# Mutations at a nanobody interface with the UPF0102 protein EYC68_19600

The target is UPF0102 protein EYC68_19600 from a Chloroflexota bacterium: MATNTHARKNFGDSAERLAALHLEQNGYQILARNVRTRYGEIDLVAQDADGLAFVEVKARRTRNHGAPEEALTPRKQLKLVQLGDTFIAEHELFHDKAWRIDVVAIELDKTGKLIRVEIIKNAVQM

The binder is a nanobody, and the first parent is this sequence: QVQLVESGGGLVQAEGSLRLSCLVSGDIGRFYTMGWYRQAPGKQREFVARILVFGKIVYADSVRGRFTISKDNSKKTLYLQMGSLQPEDTAVYYCRLFQGKGYWGQGTQVTVSS

The two are predicted to dock like this:
């Protein structure tokens, strides 16, 4: 069962800020954050030397183990593709851009201290 | 591996029409988006048209109303129907698959005589 809403929101907001910082340290430029569409929200829109990326931030809290990062479900993959497609359609500057979906996986301990950050490029095979 | 092969180019008189085809081969995913670019002599390659993953279409202003992009998923083929052609449409036309960095075809020449 999830904790109270404020704790979950603070965890997610912290994870997204950490993801953005890590991406910048790894050659990405963050173009937008928490982009709303009528089909949902894109956590981060970024670009690097390889092009435009729509970034899903996956965060979890662990006590003893770093379990392997789990793959996105087929439903989540479809949703992320729909969000990216919508972004391209609605933003003229980007309508000719190739794009991909990346994942930033973040693992925090009980106190919110960063244990691991990983960038998974091309996390959805389109 | 993915390969894109354009065909249908040629020489046509102004105000004429041509239909370009782009055959996709290899293992592509179910969620793909494709489009057309062109490059005239001495100019940079420019965007022409794109079909997004879920079917919405985007055109460059210069071809809107004259060109029609479409696809046939059963034949893995992308089309560009070009009408009201003008000498300024003369270019090598390239098919592109918009995944990752993108994949390009070899191009097909379209020449519009005045």
């Amino acid at each position: 069962m999830a904790t109270n809403t404020h704790a979950r929101k603070n965890f997610g907001d912290s994870a997204e800020r950490l993801a953005a910082l890590h991406l910048e340290q790894n050659g990405y430029q963050i173009l937008a954050r928490n982009v709303r569409t009528r089909y949902g929200e894109i956590d981060l829109v970024a670009q690097d030397a390889d092009g435009l990326a729509f970034v899903e931030v996956k965060a979890r809290r662990t006590r003893n183990h770093g379990a392997p990062e789990e793959a996105l479900t087929p439903r989540k993959q479809l949703k992320l593709v729909q969000l990216g497609d919508t972004f391209i359609a609605e933003h003229e500057l980007f309508h000719d851009k190739a794009w991909r979906i990346d994942v930033v996986a973040i693992e925090l301990d009980k106190t919110g201290k960063l244990i691991r950050v990983e960038i998974i490029k091309n996390a959805v095979q389109m | 591996q993915v390969q894109l092969v354009e065909s249908g180019g040629g020489l046509v008189q102004a105000e004429g029409s041509l239909r370009l085809s782009c055959l996709v081969s290899g293992d592509i995913g179910r969620f793909y988006t494709m489009g057309w670019y062109r490059q005239a002599p001495g100019k940079q390659r420019e965007f022409v048209a794109r079909i997004l993953v879920f079917g919405k279409i985007v055109y460059a202003d210069s071809v809107r109303g004259r060109f029609t992009i479409s696809k046939d998923n059963s034949k893995k083929t992308l089309y560009l129907q070009m009408g009201s052609l003008q000498p300024e449409d003369t270019a090598v036309y390239y098919c592109r698959l918009f995944q990752g960095k993108g994949y390009w075809g070899q191009g097909t020449q379209v020449t519009v005589s005045s």

Structures and binding effects alike are computed, read from how a structure prediction model judges each interface, and none is measured. Residues are numbered sequentially along each chain.

1. What happens when L52H and R96L are made together? In the parent, L52 in CDR2 lies against the target's D85, while R96 in CDR3 makes only slight contact with D96 and A98. The double mutant is predicted to bind more weakly, and the parent stays. The model gives no dependable placement for H52 or L96. One possible reason is that L96 gives up a positive charge near the acidic D96, but the two effects cannot be separated.

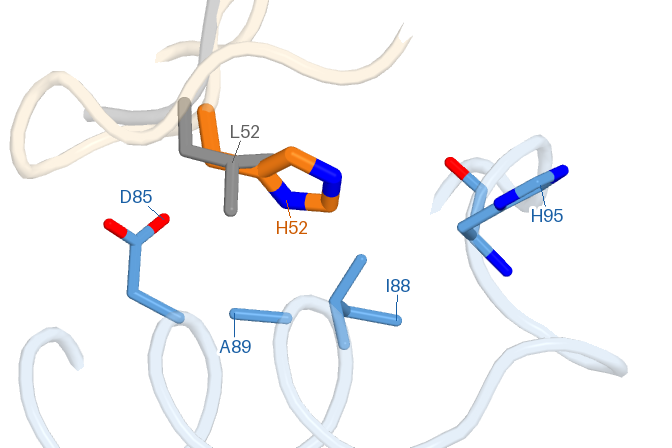
Trial 1, L52H laid onto the parent's pose: old side chain gray, new one orange, target residues D85, I88, A89 and H95 blue. These views use one predicted model apiece and draw its polar contacts as dashes; a bond that most other predictions lack is treated as absent in the text.

2. Can the neighbors F31 and Y32 in CDR1 become aliphatic, as F31L and Y32I? F31 packs against the target's L78 and M126, and Y32 just grazes M126. Predicted affinity is essentially unchanged, so the parent is kept. L31 holds no lasting contact, but I32 now rests on M126. One greasy contact may simply be standing in for another.

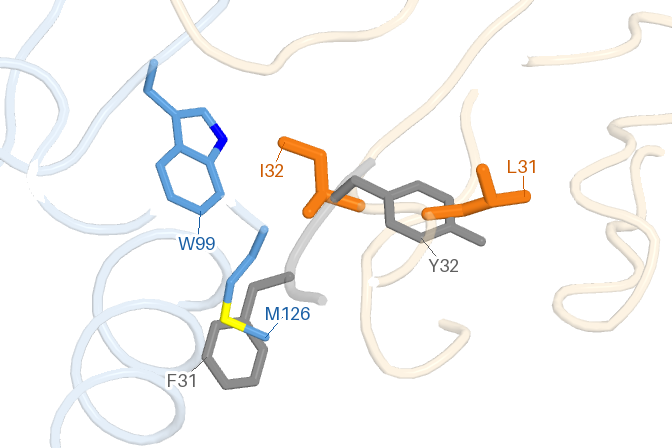
Trial 2, F31L and Y32I, with the old binder laid onto the new pose, near the target's W99 and M126.

3. What if F31, still on L78 and M126, is cut back by F31A while K101N alters CDR3, where K101 lies along the target's D50? This pair is expected to reduce affinity, and neither mutation is carried forward. The new contacts are not reliably modelled. Alanine offers little surface to a greasy patch and asparagine lacks lysine's charge, so either could contribute.

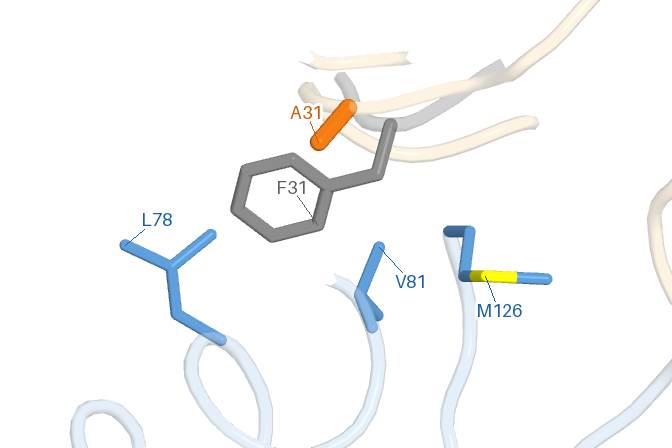
Trial 3, F31A, near the target's L78, V81 and M126.

4. Does a charge work at position 54? F54R replaces a CDR2 phenylalanine that covers the target's L78 and Q82, and R96L again removes the arginine lightly touching D96 and A98. The variant is predicted to bind more weakly, and the parent remains. No trustworthy contacts emerge for either residue. A charged side chain probably suits L78 poorly, though R96L may share the blame.

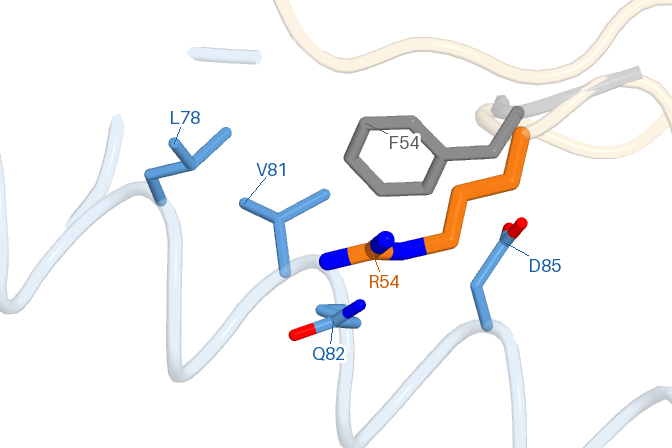
Trial 4, F54R laid onto the parent's pose, near the target's L78, V81, Q82 and D85.

5. How does CDR2 respond to R50K with V53M? The side chain of R50 hydrogen-bonds to the backbone of the target's H95; V53 packs on V81 and D85, and its own backbone hydrogen-bonds to D85. Predicted affinity falls, so both mutations are dropped. The new arrangement is too uncertain to read. Lysine keeps the positive charge but has fewer hydrogen-bonding groups than arginine, which may matter here.

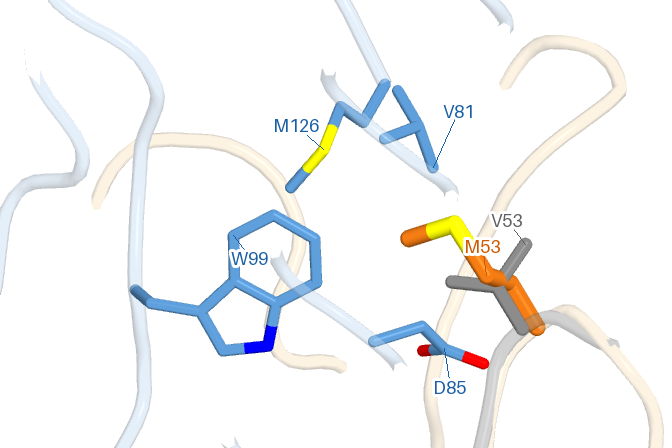
Trial 5, V53M laid onto the parent's pose, near the target's V81, D85, W99 and M126.

6. Is a small addition tolerated at G102, a CDR3 residue with no lasting contact with the target? The only mutation is G102S. It is expected to reduce affinity, and the parent stands. S102 has no clear placement, and the contacts do not explain the loss. Since glycine is the most flexible residue, the loop's own shape may be what suffers.

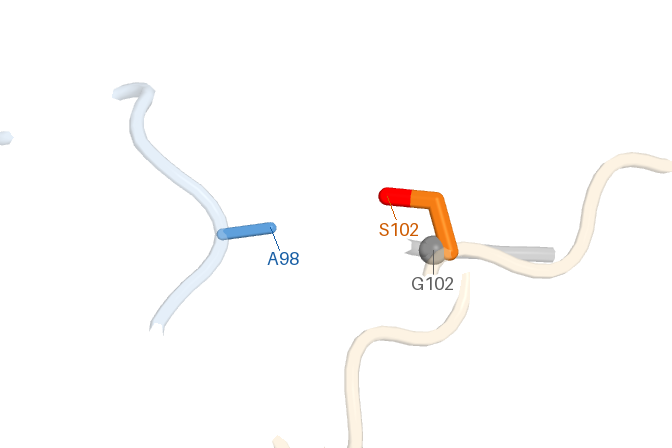
Trial 6, G102S laid onto the parent's pose, near the target's A98.

7. What does F31 contribute by itself? F31S, made alone, swaps the aromatic ring on L78 and M126 for a small polar group. The mutant is predicted to bind more weakly and is set aside. Its contacts cannot be read with confidence. Serine is a poor match for two greasy target residues, which is the likely reason.

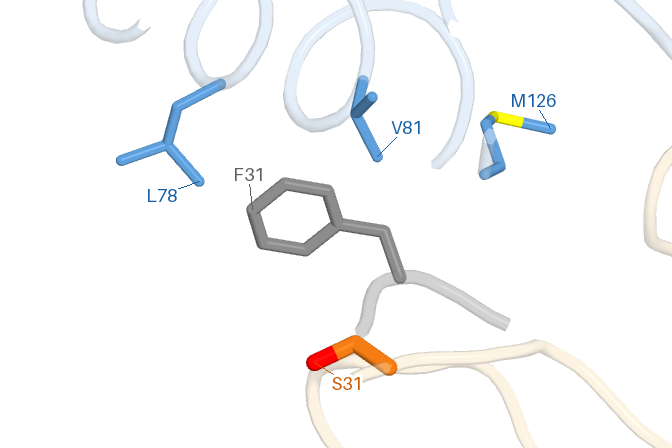
Trial 7, F31S laid onto the parent's pose, near the target's L78, V81 and M126.

8. Can CDR2 do without its arginine? R50I and L52I are made together, at the residue whose side chain hydrogen-bonds to the backbone of H95 and at the leucine beside D85. Predicted affinity falls, and the parent is retained. Neither isoleucine is placed reliably. Isoleucine cannot make a side-chain hydrogen bond, so losing R50 is a plausible cause, but L52I is not cleared.

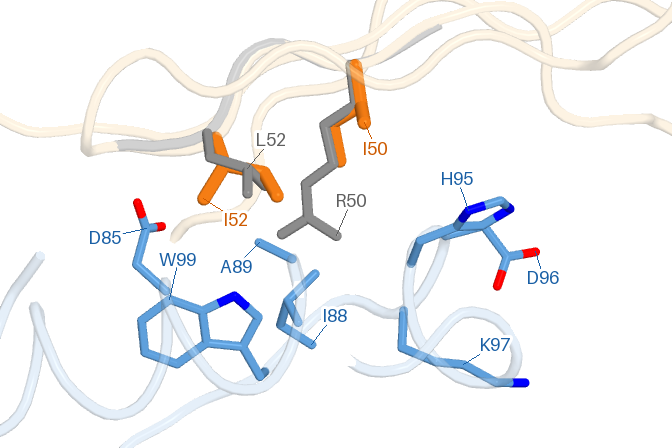
Trial 8, R50I and L52I laid onto the parent's pose, near the target's D85, H95, D96 and K97.

9. Would a positive charge help at F98 in CDR3, which lightly touches the target's D96, K97, A98 and W99? F98K is tested alone. It is predicted to bind more weakly, and F98 stays. The model settles on no firm contacts for K98. The nearby D96 might have welcomed lysine, but K97 would repel it, and the aromatic surface is gone.

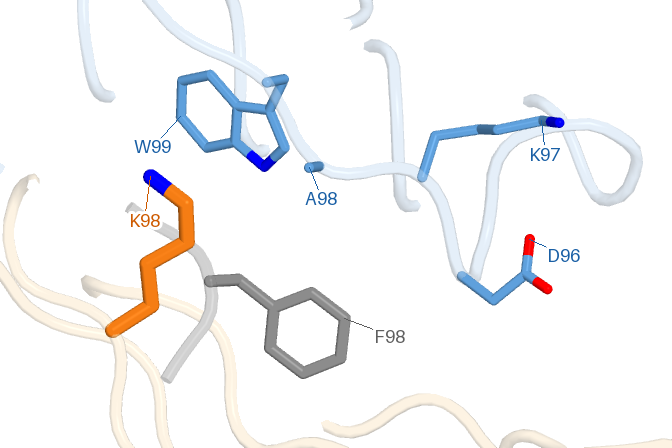
Trial 9, F98K, near the target's D96, K97, A98 and W99.

10. What follows from V53P plus F98T? V53 packs on V81 and D85 and hydrogen-bonds to D85 through its backbone, while F98 skims the stretch from D96 to W99. The pair is expected to reduce affinity, leaving the parent in place. The altered contacts are not resolved. Proline's backbone is less able to hydrogen-bond, which could cost the link to D85, although F98T may also hurt.

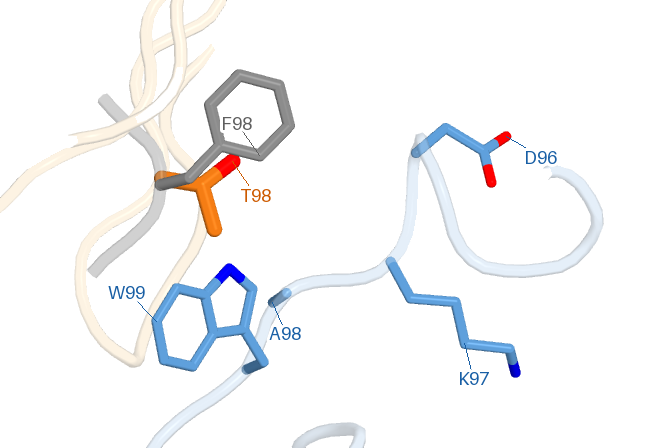
Trial 10, F98T, near the target's D96, K97, A98 and W99.

11. Are gentler swaps accepted, with L52V trimming the leucine on D85 and F98Y adding a hydroxyl to the ring near D96 through W99? Predicted affinity falls here too, and neither mutation is kept. Both new residues lack a dependable pose. Valine's smaller reach is one possible cause, but the trial does not separate it from the tyrosine.

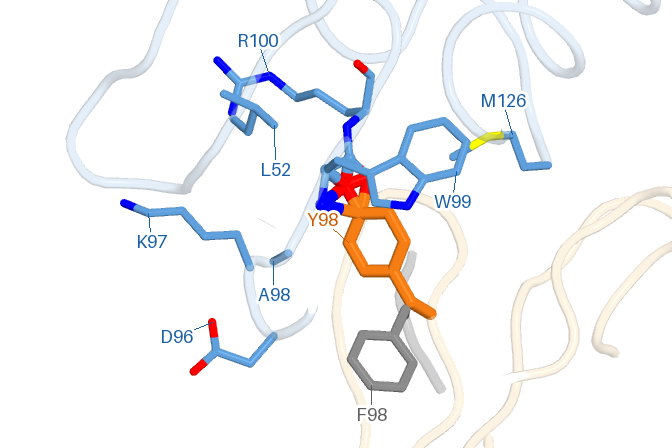
Trial 11, F98Y, near the target's D96, K97, A98 and W99.

12. What if F31, on L78 and M126, becomes methionine while V58, a CDR2 residue without steady target contact, becomes isoleucine? The mutations are F31M and V58I. Together they are predicted to bind more tightly, so both enter the new parent. M31 now packs on V81, and I58 reaches H95. The extra greasy contact from the larger I58 may help, though the gain belongs to the pair.

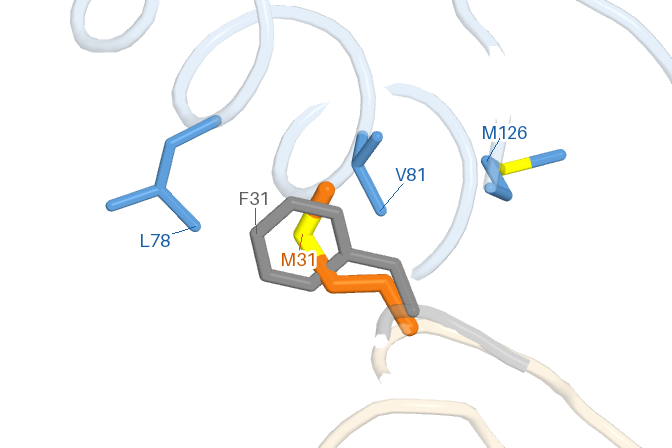
Trial 12, F31M, near the target's L78, V81 and M126.

13. Can position 53 cover more of the target? V53Y, made alone, enlarges the residue that packs on V81 and D85 and hydrogen-bonds to D85 through its backbone. It is expected to enhance affinity, and Y53 joins the parent. The old contacts remain, with W99 and M126 added, and I58 also meets I88. Some contacts by G29, M31 and F54 disappear, but the broad aromatic ring appears to outweigh them.

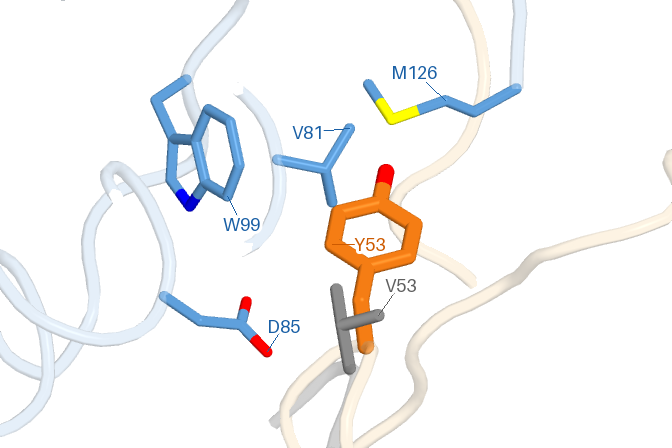
Trial 13, V53Y, near the target's V81, D85, W99 and M126.

14. How are F54V and I58W received? F54 now packs on V81 and Q82 with a backbone hydrogen bond to D85, and I58 sits on I88 and H95. The double mutant is predicted to bind much more weakly, and the parent is unchanged. V54 only brushes Q82 and D85, and W58 moves to A89. Contacts by Y37, F47 and R50 with D96 and K97 vanish, while CDR1 gains some on M126. Valine may be too small and tryptophan too bulky, but their shares are unknown.

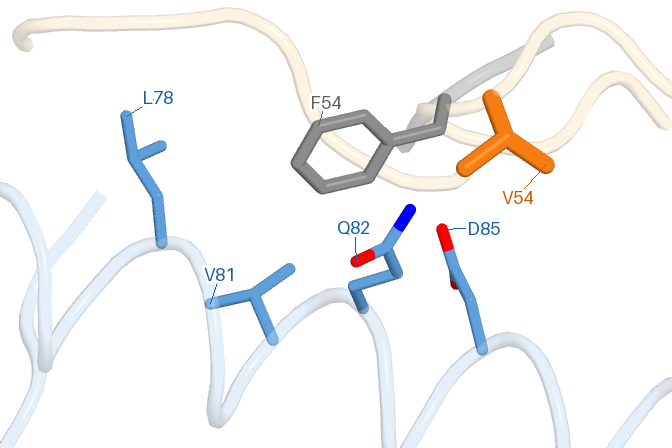
Trial 14, F54V, near the target's L78, V81, Q82 and D85.

15. Will M31V and L52Y fit the current parent, where M31 packs on L78 and L52 on D85 and A89? Predicted affinity falls sharply, and both are rejected. No reliable contacts can be assigned. Tyrosine is much larger than leucine and may crowd the site, yet the shorter V31 could be equally responsible.

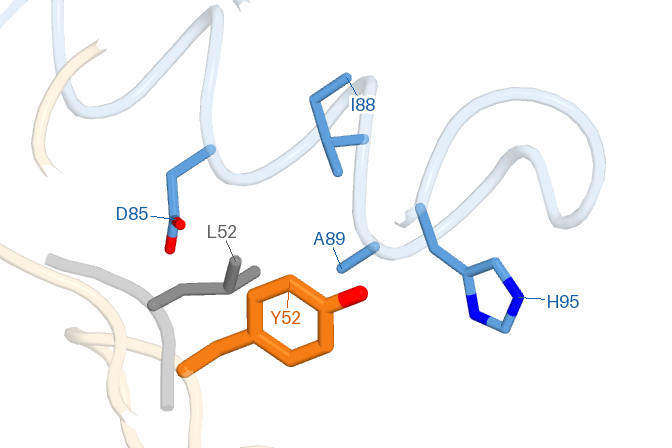
Trial 15, L52Y, near the target's D85, I88, A89 and H95.

16. What do G29R and R50Y do together? G29 in CDR1 slightly touches M126, while the side chain of R50 now hydrogen-bonds to the backbones of both H95 and K97. The variant is predicted to bind far more weakly, so the parent holds. The new side chains have no settled positions. Tyrosine lacks arginine's charge and several of its hydrogen-bonding groups, a likely but unisolated cause.

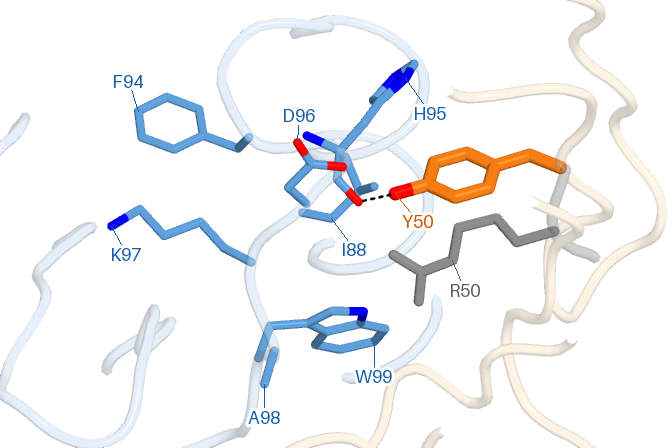
Trial 16, R50Y, near the target's H95, D96 and K97.

17. Can other aromatic rings serve at 53 and 98? Y53H alters the residue on V81, D85, W99 and M126, and F98W enlarges the one on A98. The pair is expected to reduce affinity greatly, and the parent survives. Neither replacement is confidently placed. Histidine is smaller and more polar than tyrosine, which may suit this greasy surface less, but F98W clouds the reading.

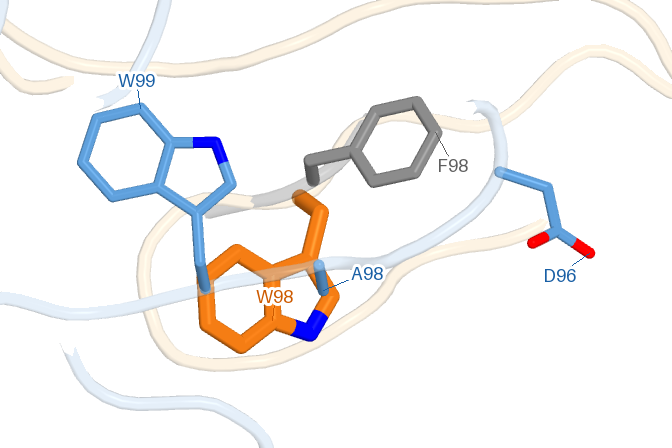
Trial 17, F98W laid onto the parent's pose, near the target's D96, A98 and W99.

18. How much rests on Y53 alone? Y53S removes the ring from V81, D85, W99 and M126. The mutant is predicted to bind much more weakly, and Y53 stays. S53 keeps the backbone hydrogen bond to D85 and adds one from its side chain, but the binder shifts, and Y37, F47 and R50 lose contacts with D96 and K97. Hydrogen bonds to D85 apparently do not replace the lost aromatic surface.

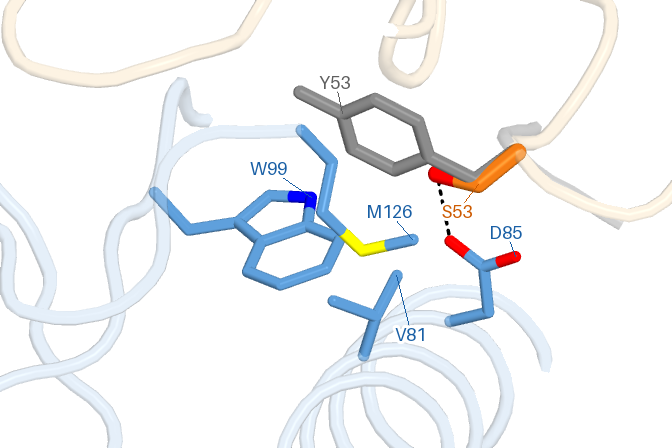
Trial 18, Y53S, near the target's V81, D85, W99 and M126.

19. What comes of T33S with F54L? T33 in CDR1 has no steady target contact, and F54 packs on V81 and Q82 with its backbone hydrogen-bonded to D85. Together the mutations are predicted to bind more tightly, and both are carried forward. L54 keeps those contacts and adds L78, and M31 regains V81, although Y37 loses its hydrogen bond to D96 and Y53 its packing on D85. Leucine's flexible, greasy side chain may fit better, with any share from S33 unresolved.

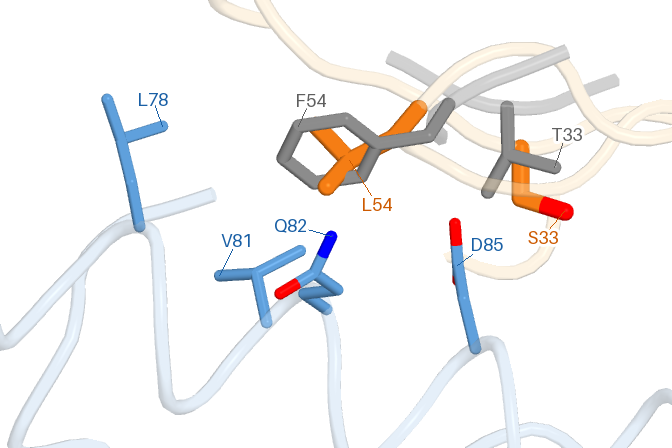
Trial 19, F54L and T33S, near the target's L78, V81, Q82 and D85.

The overall best is the design from trial 19, which carries F31M, T33S, V53Y, F54L and V58I and is predicted to bind far more tightly than the starting nanobody: QVQLVESGGGLVQAEGSLRLSCLVSGDIGRMYSMGWYRQAPGKQREFVARILYLGKIIYADSVRGRFTISKDNSKKTLYLQMGSLQPEDTAVYYCRLFQGKGYWGQGTQVTVSS

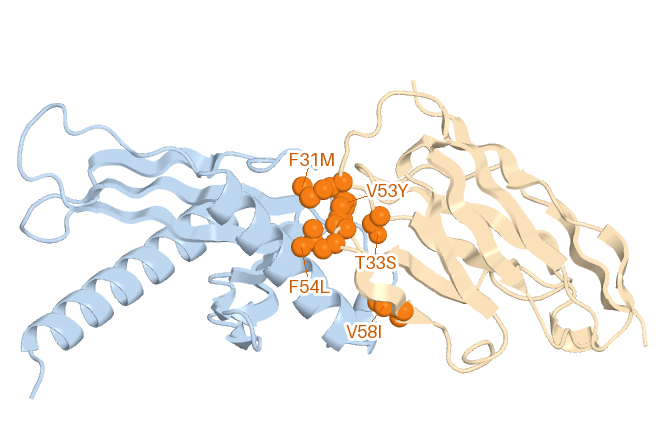
The whole final complex, target pale blue and binder pale orange, with the side chains that differ from the start as orange spheres.

What does this target want from a binder? The predictions favor a greasy CDR2 surface set against the helix residues L78, V81, I88 and A89, reaching to M126 near the chain's end. Position 53 gives the clearest lesson: tyrosine beats valine and serine in single mutations, and its ring spans V81, W99 and M126. Position 31 wants a sizeable greasy side chain; serine alone is predicted to weaken binding, and methionine appears in an improved pair. At 54, leucine is favored, while arginine and valine fail in company with other mutations. Isoleucine at 58 meets I88 and H95.

The predictions also favor keeping R50, whose side chain holds the backbones of H95 and K97, and L52, which packs on D85, I88 and A89. Every replacement tried at either position fares worse, but always alongside a second mutation. F98 is best left as phenylalanine: lysine fails alone, and threonine, tyrosine and tryptophan fail in pairs. G102 is best left as glycine.

What should be avoided is small or polar residues at 31 and 53, and, more tentatively, charge at 54 or loss of the arginine at 96. Two untested spots remain, where the binder's K56 lies near the target's R38 and its D61 near E92, like charges that may repel.